Tuning a minibinder against a DUF2190 domain-containing protein

The target, from unclassified Acidovorax, possibly one domain of the full protein: MALKQATRGAQPVMSAEFDFSFNDTMKDVNGVTKTFGSVYTDAGVFEVINLPLGAVVIGGDLIVEEQGVGPTAYTAAVGTSGSASAFLAATTLLSAAGTRVALTGLGLAATDGKNVRVTIASTVANATAGKFRLRLEYVIDGRVTEVNPN

The starting binder, a helical design of 92 residues: SNNGMSPAEFARAIMRAVRREIKRRMREGAGGAKRLQRVYERRLDELMEEFQRLVGEAERDGDDERANDLFFRFLSKMQKTYDDFKEALARQ

The target's site is rich in alanine and threonine. Its strands contribute T72, A73, T75, A77, T119, A121 and T123, and its loops add V39 to A43, S83 to S85, A89 to T92, V124 and A125. The binder faces it with helices 1 and 3. Below, residues belong to the binder unless marked as the target's. All structures and outcomes are model predictions, and experiments might show different effects on binding.

Problem. What does E49D, in helix 2, do to the starting design?

Solution. It is predicted to be harmless. Neither acidic side chain touches the target steadily. Elsewhere E65 loses hydrogen bonds to the target's S83 to S85 loop, at no evident cost. The starting design stays.

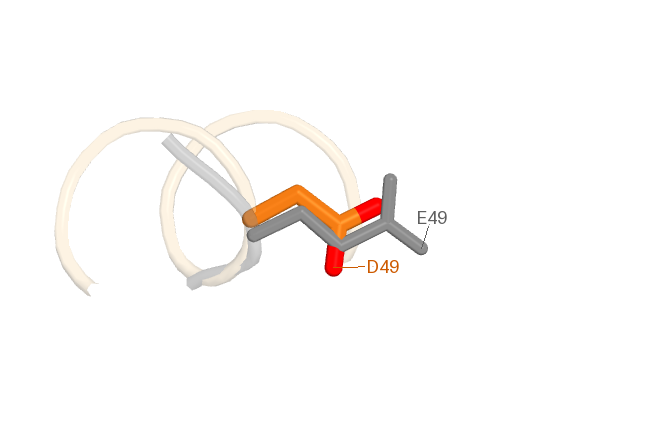
E49D, with no target residue close enough to draw; in the close-ups, old side chains are gray, new ones orange and target residues blue. Here and below, any dashes link polar atoms that lie close in one sampled model; some don't hold up in repeat predictions, and the text doesn't count them.

Problem. How does I14R/A17H, in helix 1, fare?

Solution. It ranks far worse and is dropped. I14 and A17 lie against target A73 and T72, whereas the variant cannot be placed on the target with confidence. Arginine's long, charged side chain may suit an alanine surface poorly, but histidine could share the blame.

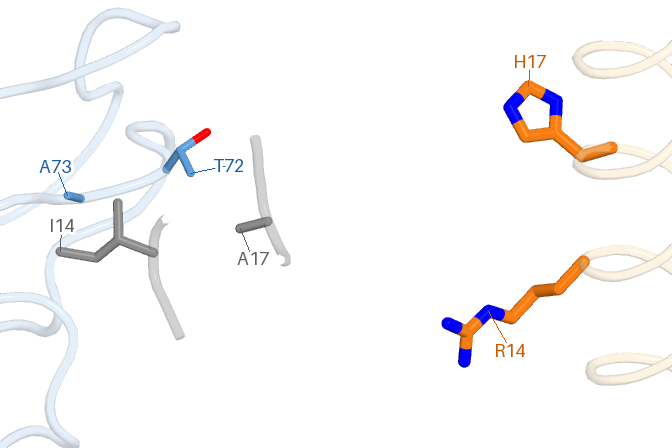
I14R/A17H laid onto the earlier design's pose, beside target T72 and A73.

Problem. What follows from F71L, in helix 3?

Solution. The modelled interface deteriorates sharply, so F71 stays. Its ring rests on target A90, which the smaller leucine only grazes. E65 also loses hydrogen bonds to target A84 and S85, but similar losses cost nothing with E49D. The ring's reach may matter in this design.

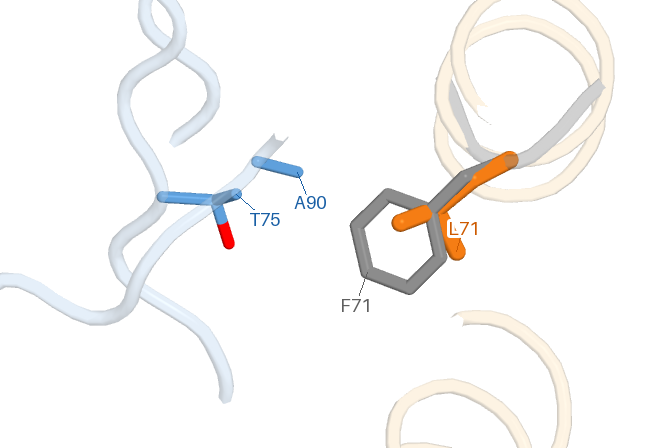
F71L beside target T75 and A90.

Problem. How does I14V/A17K compare with the starting design?

Solution. It ranks about the same and is not kept. Valine takes over isoleucine's contact with target A73, and lysine meets target T72 as alanine did. Valine remains branched and nonpolar, while lysine can probably offer its hydrocarbon stem and leave its charge in water.

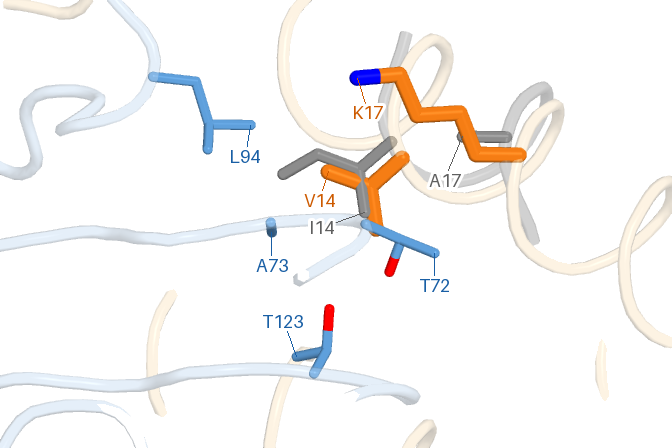
I14V/A17K with target T72, A73, L94 and T123.

Problem. What comes of Q52E/E65T, in helices 2 and 3?

Solution. The variant ranks better and becomes the best design so far. Position 52 has no steady target contact before or after. The shorter T65 still touches and hydrogen-bonds to target S83, but gives up glutamate's bonds to target A84 and S85. L75 and M78 also leave target T123. These losses do not explain the gain, and neither change can be credited alone.

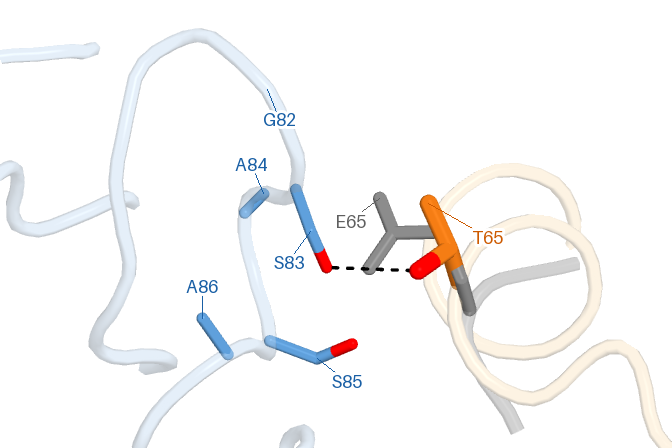
E65T beside the target loop from G82 to A86.

Problem. With Q52E/E65T in place, what does A17L/S76A do?

Solution. The pair is predicted to be harmless and is set aside. Leucine settles against target T72, which alanine now hardly reaches. Removing the S76 hydroxyl forfeits hydrogen bonds to target D42 and the backbone of target T41. Either both effects are small or they offset each other.

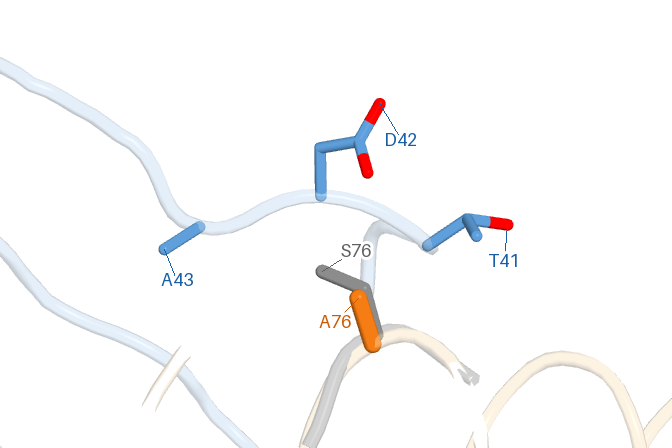
S76A beside target T41, D42 and A43.

Problem. What is the effect of G29E, in helix 1?

Solution. The modelled interface improves, and G29E is carried forward. Neither residue contacts the target steadily, yet contacts shift elsewhere. P7 now meets target A89, I22 reaches target V124, and E21 moves from target V124 to T72. I14 loses its contact with target A73, and T65 its hydrogen bond to target S83. Glutamate favors a helix more than glycine does, so it may steady helix 1 and alter how it sits.

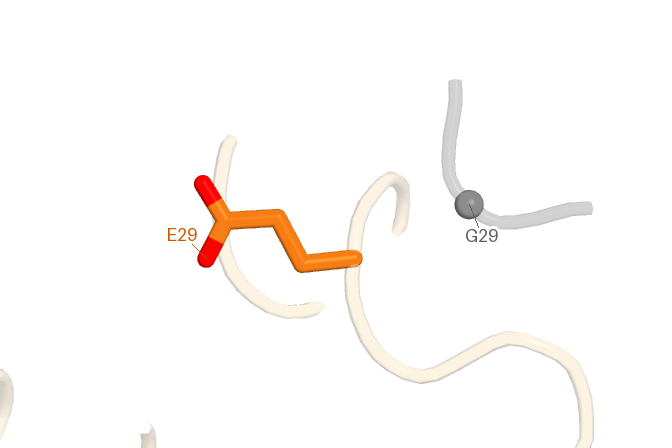
G29E, with no target residue close enough to draw.

Problem. How does P7R/F10M rank against the design carrying G29E?

Solution. Far worse, so it is discarded. P7 lies on target A89, and F10 spans target T75, A90, T91 and T92. Arginine and methionine merely brush target A89 and A90 respectively, while I22 and R25 leave target V124. A flexible methionine probably covers this patch less well than a flat ring, although P7R may contribute.

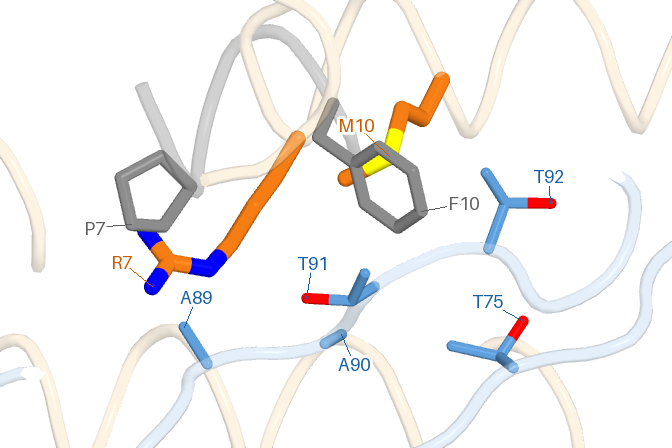
P7R/F10M with target T75 and A89 to T92.

Problem. What happens with F10M/Q79N, in helices 1 and 3?

Solution. The combination is predicted to be very harmful and is not adopted. Of the patch beneath F10, methionine keeps only target A90. The shorter N79 loses glutamine's contact with target T41 but retains target V39 and the backbone bond to target V124, adding bonds to the target backbone at Y40 and S122. Extra hydrogen bonds thus guarantee nothing. F10M is the common suspect in this variant and the previous one, though neither isolates it.

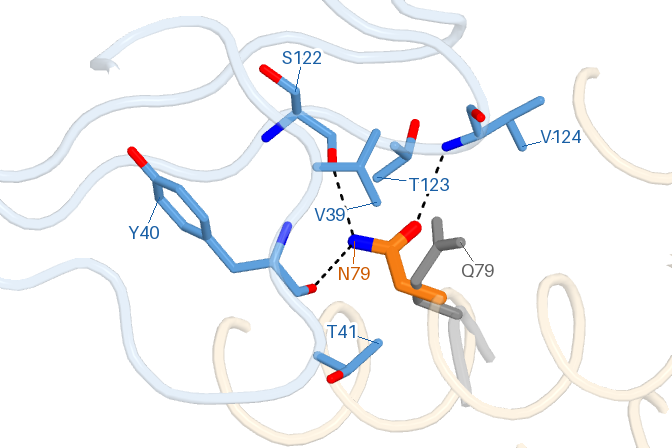
Q79N among target V39 to T41 and S122 to V124.

Problem. Where does P7H leave the design?

Solution. Its rank is essentially unchanged, and proline stays. Histidine preserves the contact with target A89 and hydrogen-bonds to the backbone of target A90, which proline cannot do. Meanwhile N2 loses its bond to that backbone and F10 slips off target T75, so gains and losses may cancel.

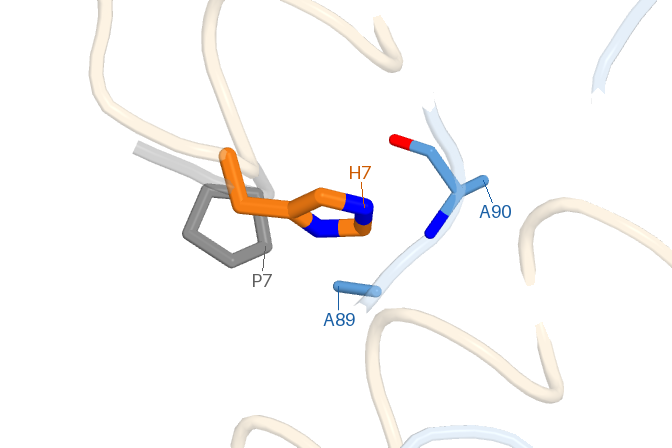
P7H beside target A89 and A90.

Problem. What does N2M, in the binder's N-terminal loop, do?

Solution. It is predicted to be harmless and is not kept. Asparagine's amide hydrogen-bonds to target T91 and the backbone of target A90. Nonpolar methionine leans on target T92 instead. The polar bonds appear replaceable, perhaps because water competes for them near a chain end.

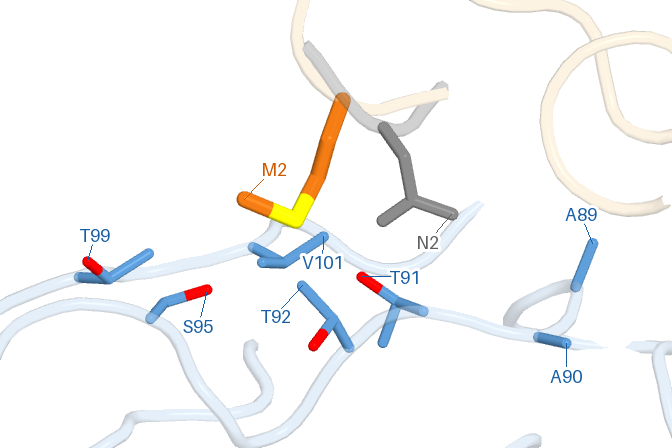
N2M near target A89 to T92, S95, T99 and V101.

Problem. How does R25H/Q79E, in helices 1 and 3, turn out?

Solution. The modelled interface holds steady, and the pair is left out. Histidine meets target V124 as arginine did. Glutamate, nearly the same shape as glutamine, keeps the contacts with target V39 and T41 and the backbone bond to target V124. Reach may count for more than charge at position 79.

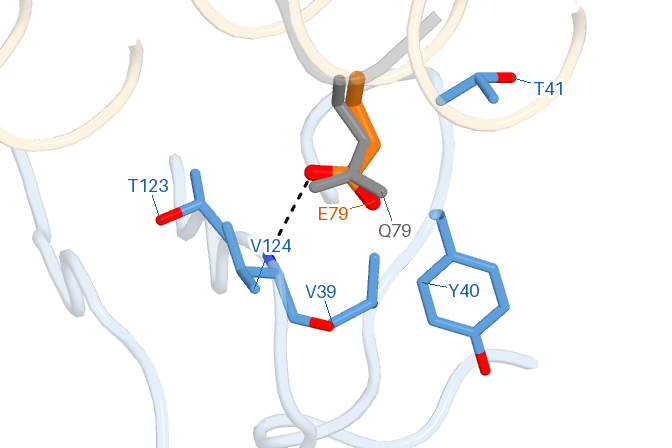
Q79E among target V39 to T41, T123 and V124.

Problem. What if T65E restores the original glutamate?

Solution. The variant ranks level with the best design so far, which keeps T65. Threonine by now scarcely touches target S83 and S85, whereas the longer glutamate hydrogen-bonds to target S83. That bond brings no evident advantage, and threonine is not needed to hold the present rank.

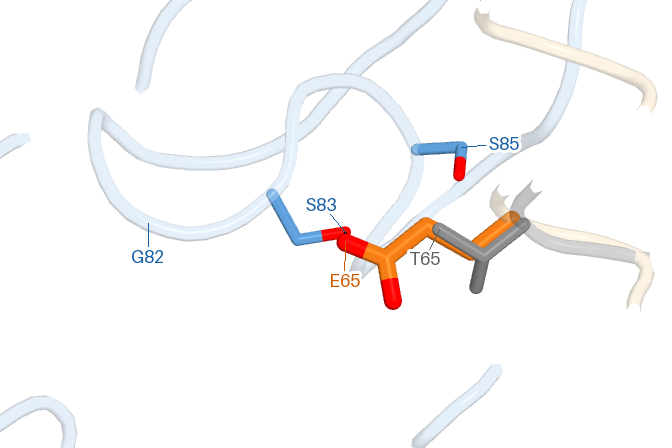
T65E beside target G82, S83 and S85.

Problem. What is the result of F72M, in helix 3?

Solution. The change is predicted to be harmless, and F72 is retained. The ring covers target A77, A90, T119 and A121, while methionine holds only T119 and A121. Elsewhere I14 and V18 gain contacts with target A73 and T72, which may compensate. A sizeable nonpolar side chain seems sufficient here.

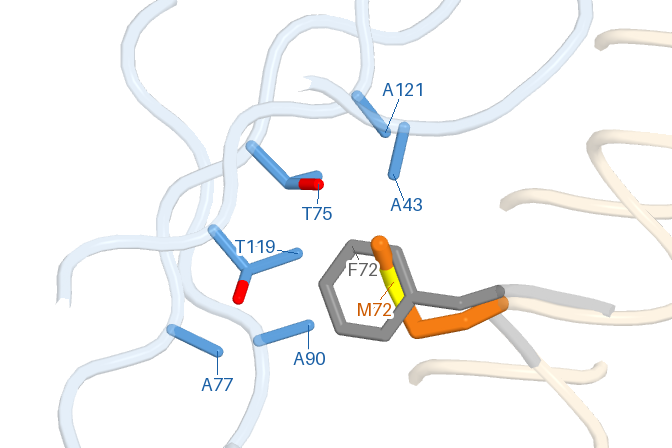
F72M among target A43, T75, A77, A90, T119 and A121.

Problem. How does D83G, in helix 3, compare?

Solution. It ranks about the same and is not carried forward. Glycine has no side chain to replace aspartate's hydrogen bond to target T41, and Q79 shifts from target V39 to T123. The bond seems dispensable, possibly because it sits at the interface's edge.

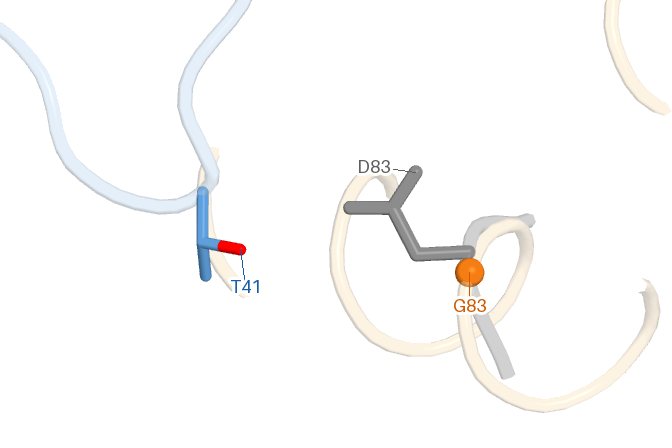
D83G beside target T41.

Problem. What does I14V/F71Y do to the best design so far?

Solution. The modelled interface deteriorates greatly, and both changes are dropped. Valine makes fuller contact with target A73 than isoleucine does. Tyrosine keeps the ring's contacts with target T75 and A90 and adds a hydrogen bond to target T75. However, N2 loses its bond to target A90, and P7 and E21 leave target A89 and T72. Accommodating the hydroxyl may displace the binder. I14V was tolerated earlier, which points toward tyrosine, but that was in another design and alongside A17K.

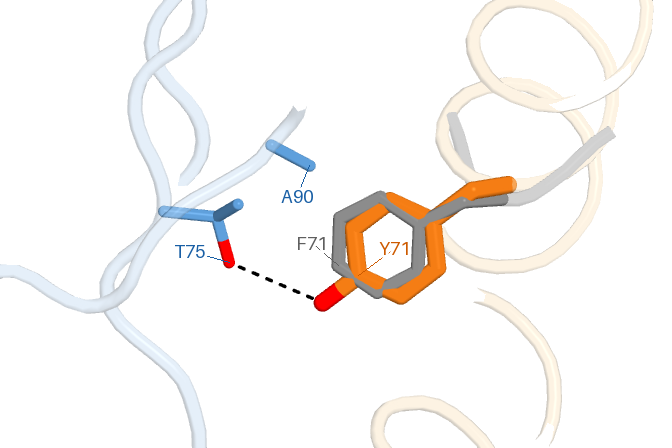
F71Y beside target T75 and A90.

Problem. What comes of N2S/K80V, in the N-terminal loop and helix 3?

Solution. The rank barely moves, so neither is kept. The smaller serine still hydrogen-bonds to target T91 but loses the backbone of target A90. Valine rests against target T41 as lysine did, suggesting that this contact needs only hydrocarbon.

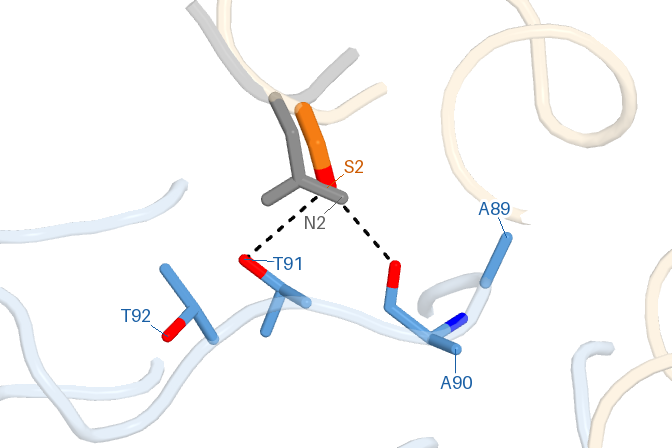
N2S beside target A89 to T92.

Problem. How does F71L fare in the design carrying G29E/Q52E/E65T?

Solution. This time it is predicted to be harmless, though F71 stays. The ring touches target T75 and A90, and leucine again only skims A90. The local contacts do not explain why the same change was so costly in the starting design. The intervening changes may have reduced the dependence on this ring.

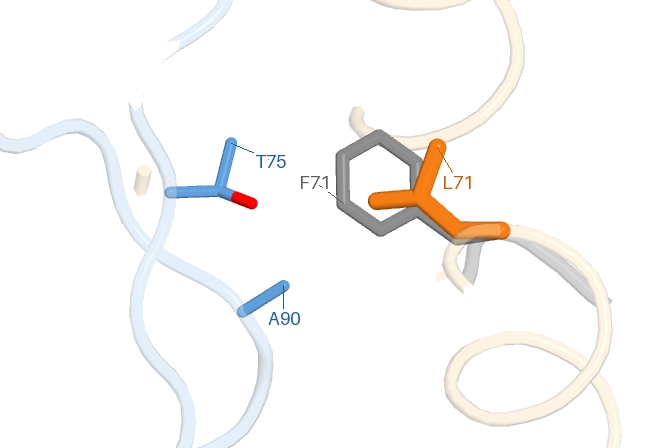
F71L with target T75 and A90.

The best design overall carries G29E/Q52E/E65T. It ranks far better than the start, and its interface is predicted with confidence. Its sequence: SNNGMSPAEFARAIMRAVRREIKRRMREEAGGAKRLQRVYERRLDELMEEFERLVGEAERDGDDTRANDLFFRFLSKMQKTYDDFKEALARQ

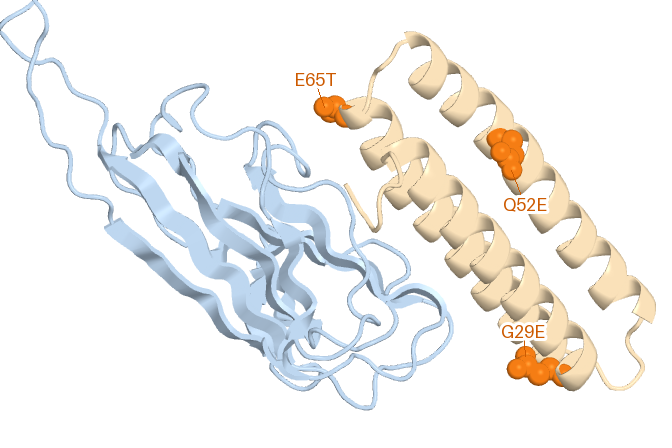
The final complex, with the target pale blue, the binder pale orange and side chains that differ from the start as orange spheres.

Against this target, the predictions favor broad nonpolar coverage of the alanine and threonine surface. That means phenylalanine at binder position 10, over target T75 and A90 to T92, and a large nonpolar residue at 72, over target T119 and A121. At 71 phenylalanine is the safest choice, since leucine's effect depends on the surrounding design. Glutamine or glutamate at 79 reaches target V39, T41 and the V124 backbone. N68, L75, I22 and E21 also line the modelled interface but were never varied.

Hydrogen bonds from positions 2, 65, 76 and 83 appear negotiable, while a position off the interface can matter, as glutamate in place of glycine at 29 shows. The predictions argue against I14R/A17H, I14V/F71Y and either pairing with F10M, although the blame within each pair remains unresolved.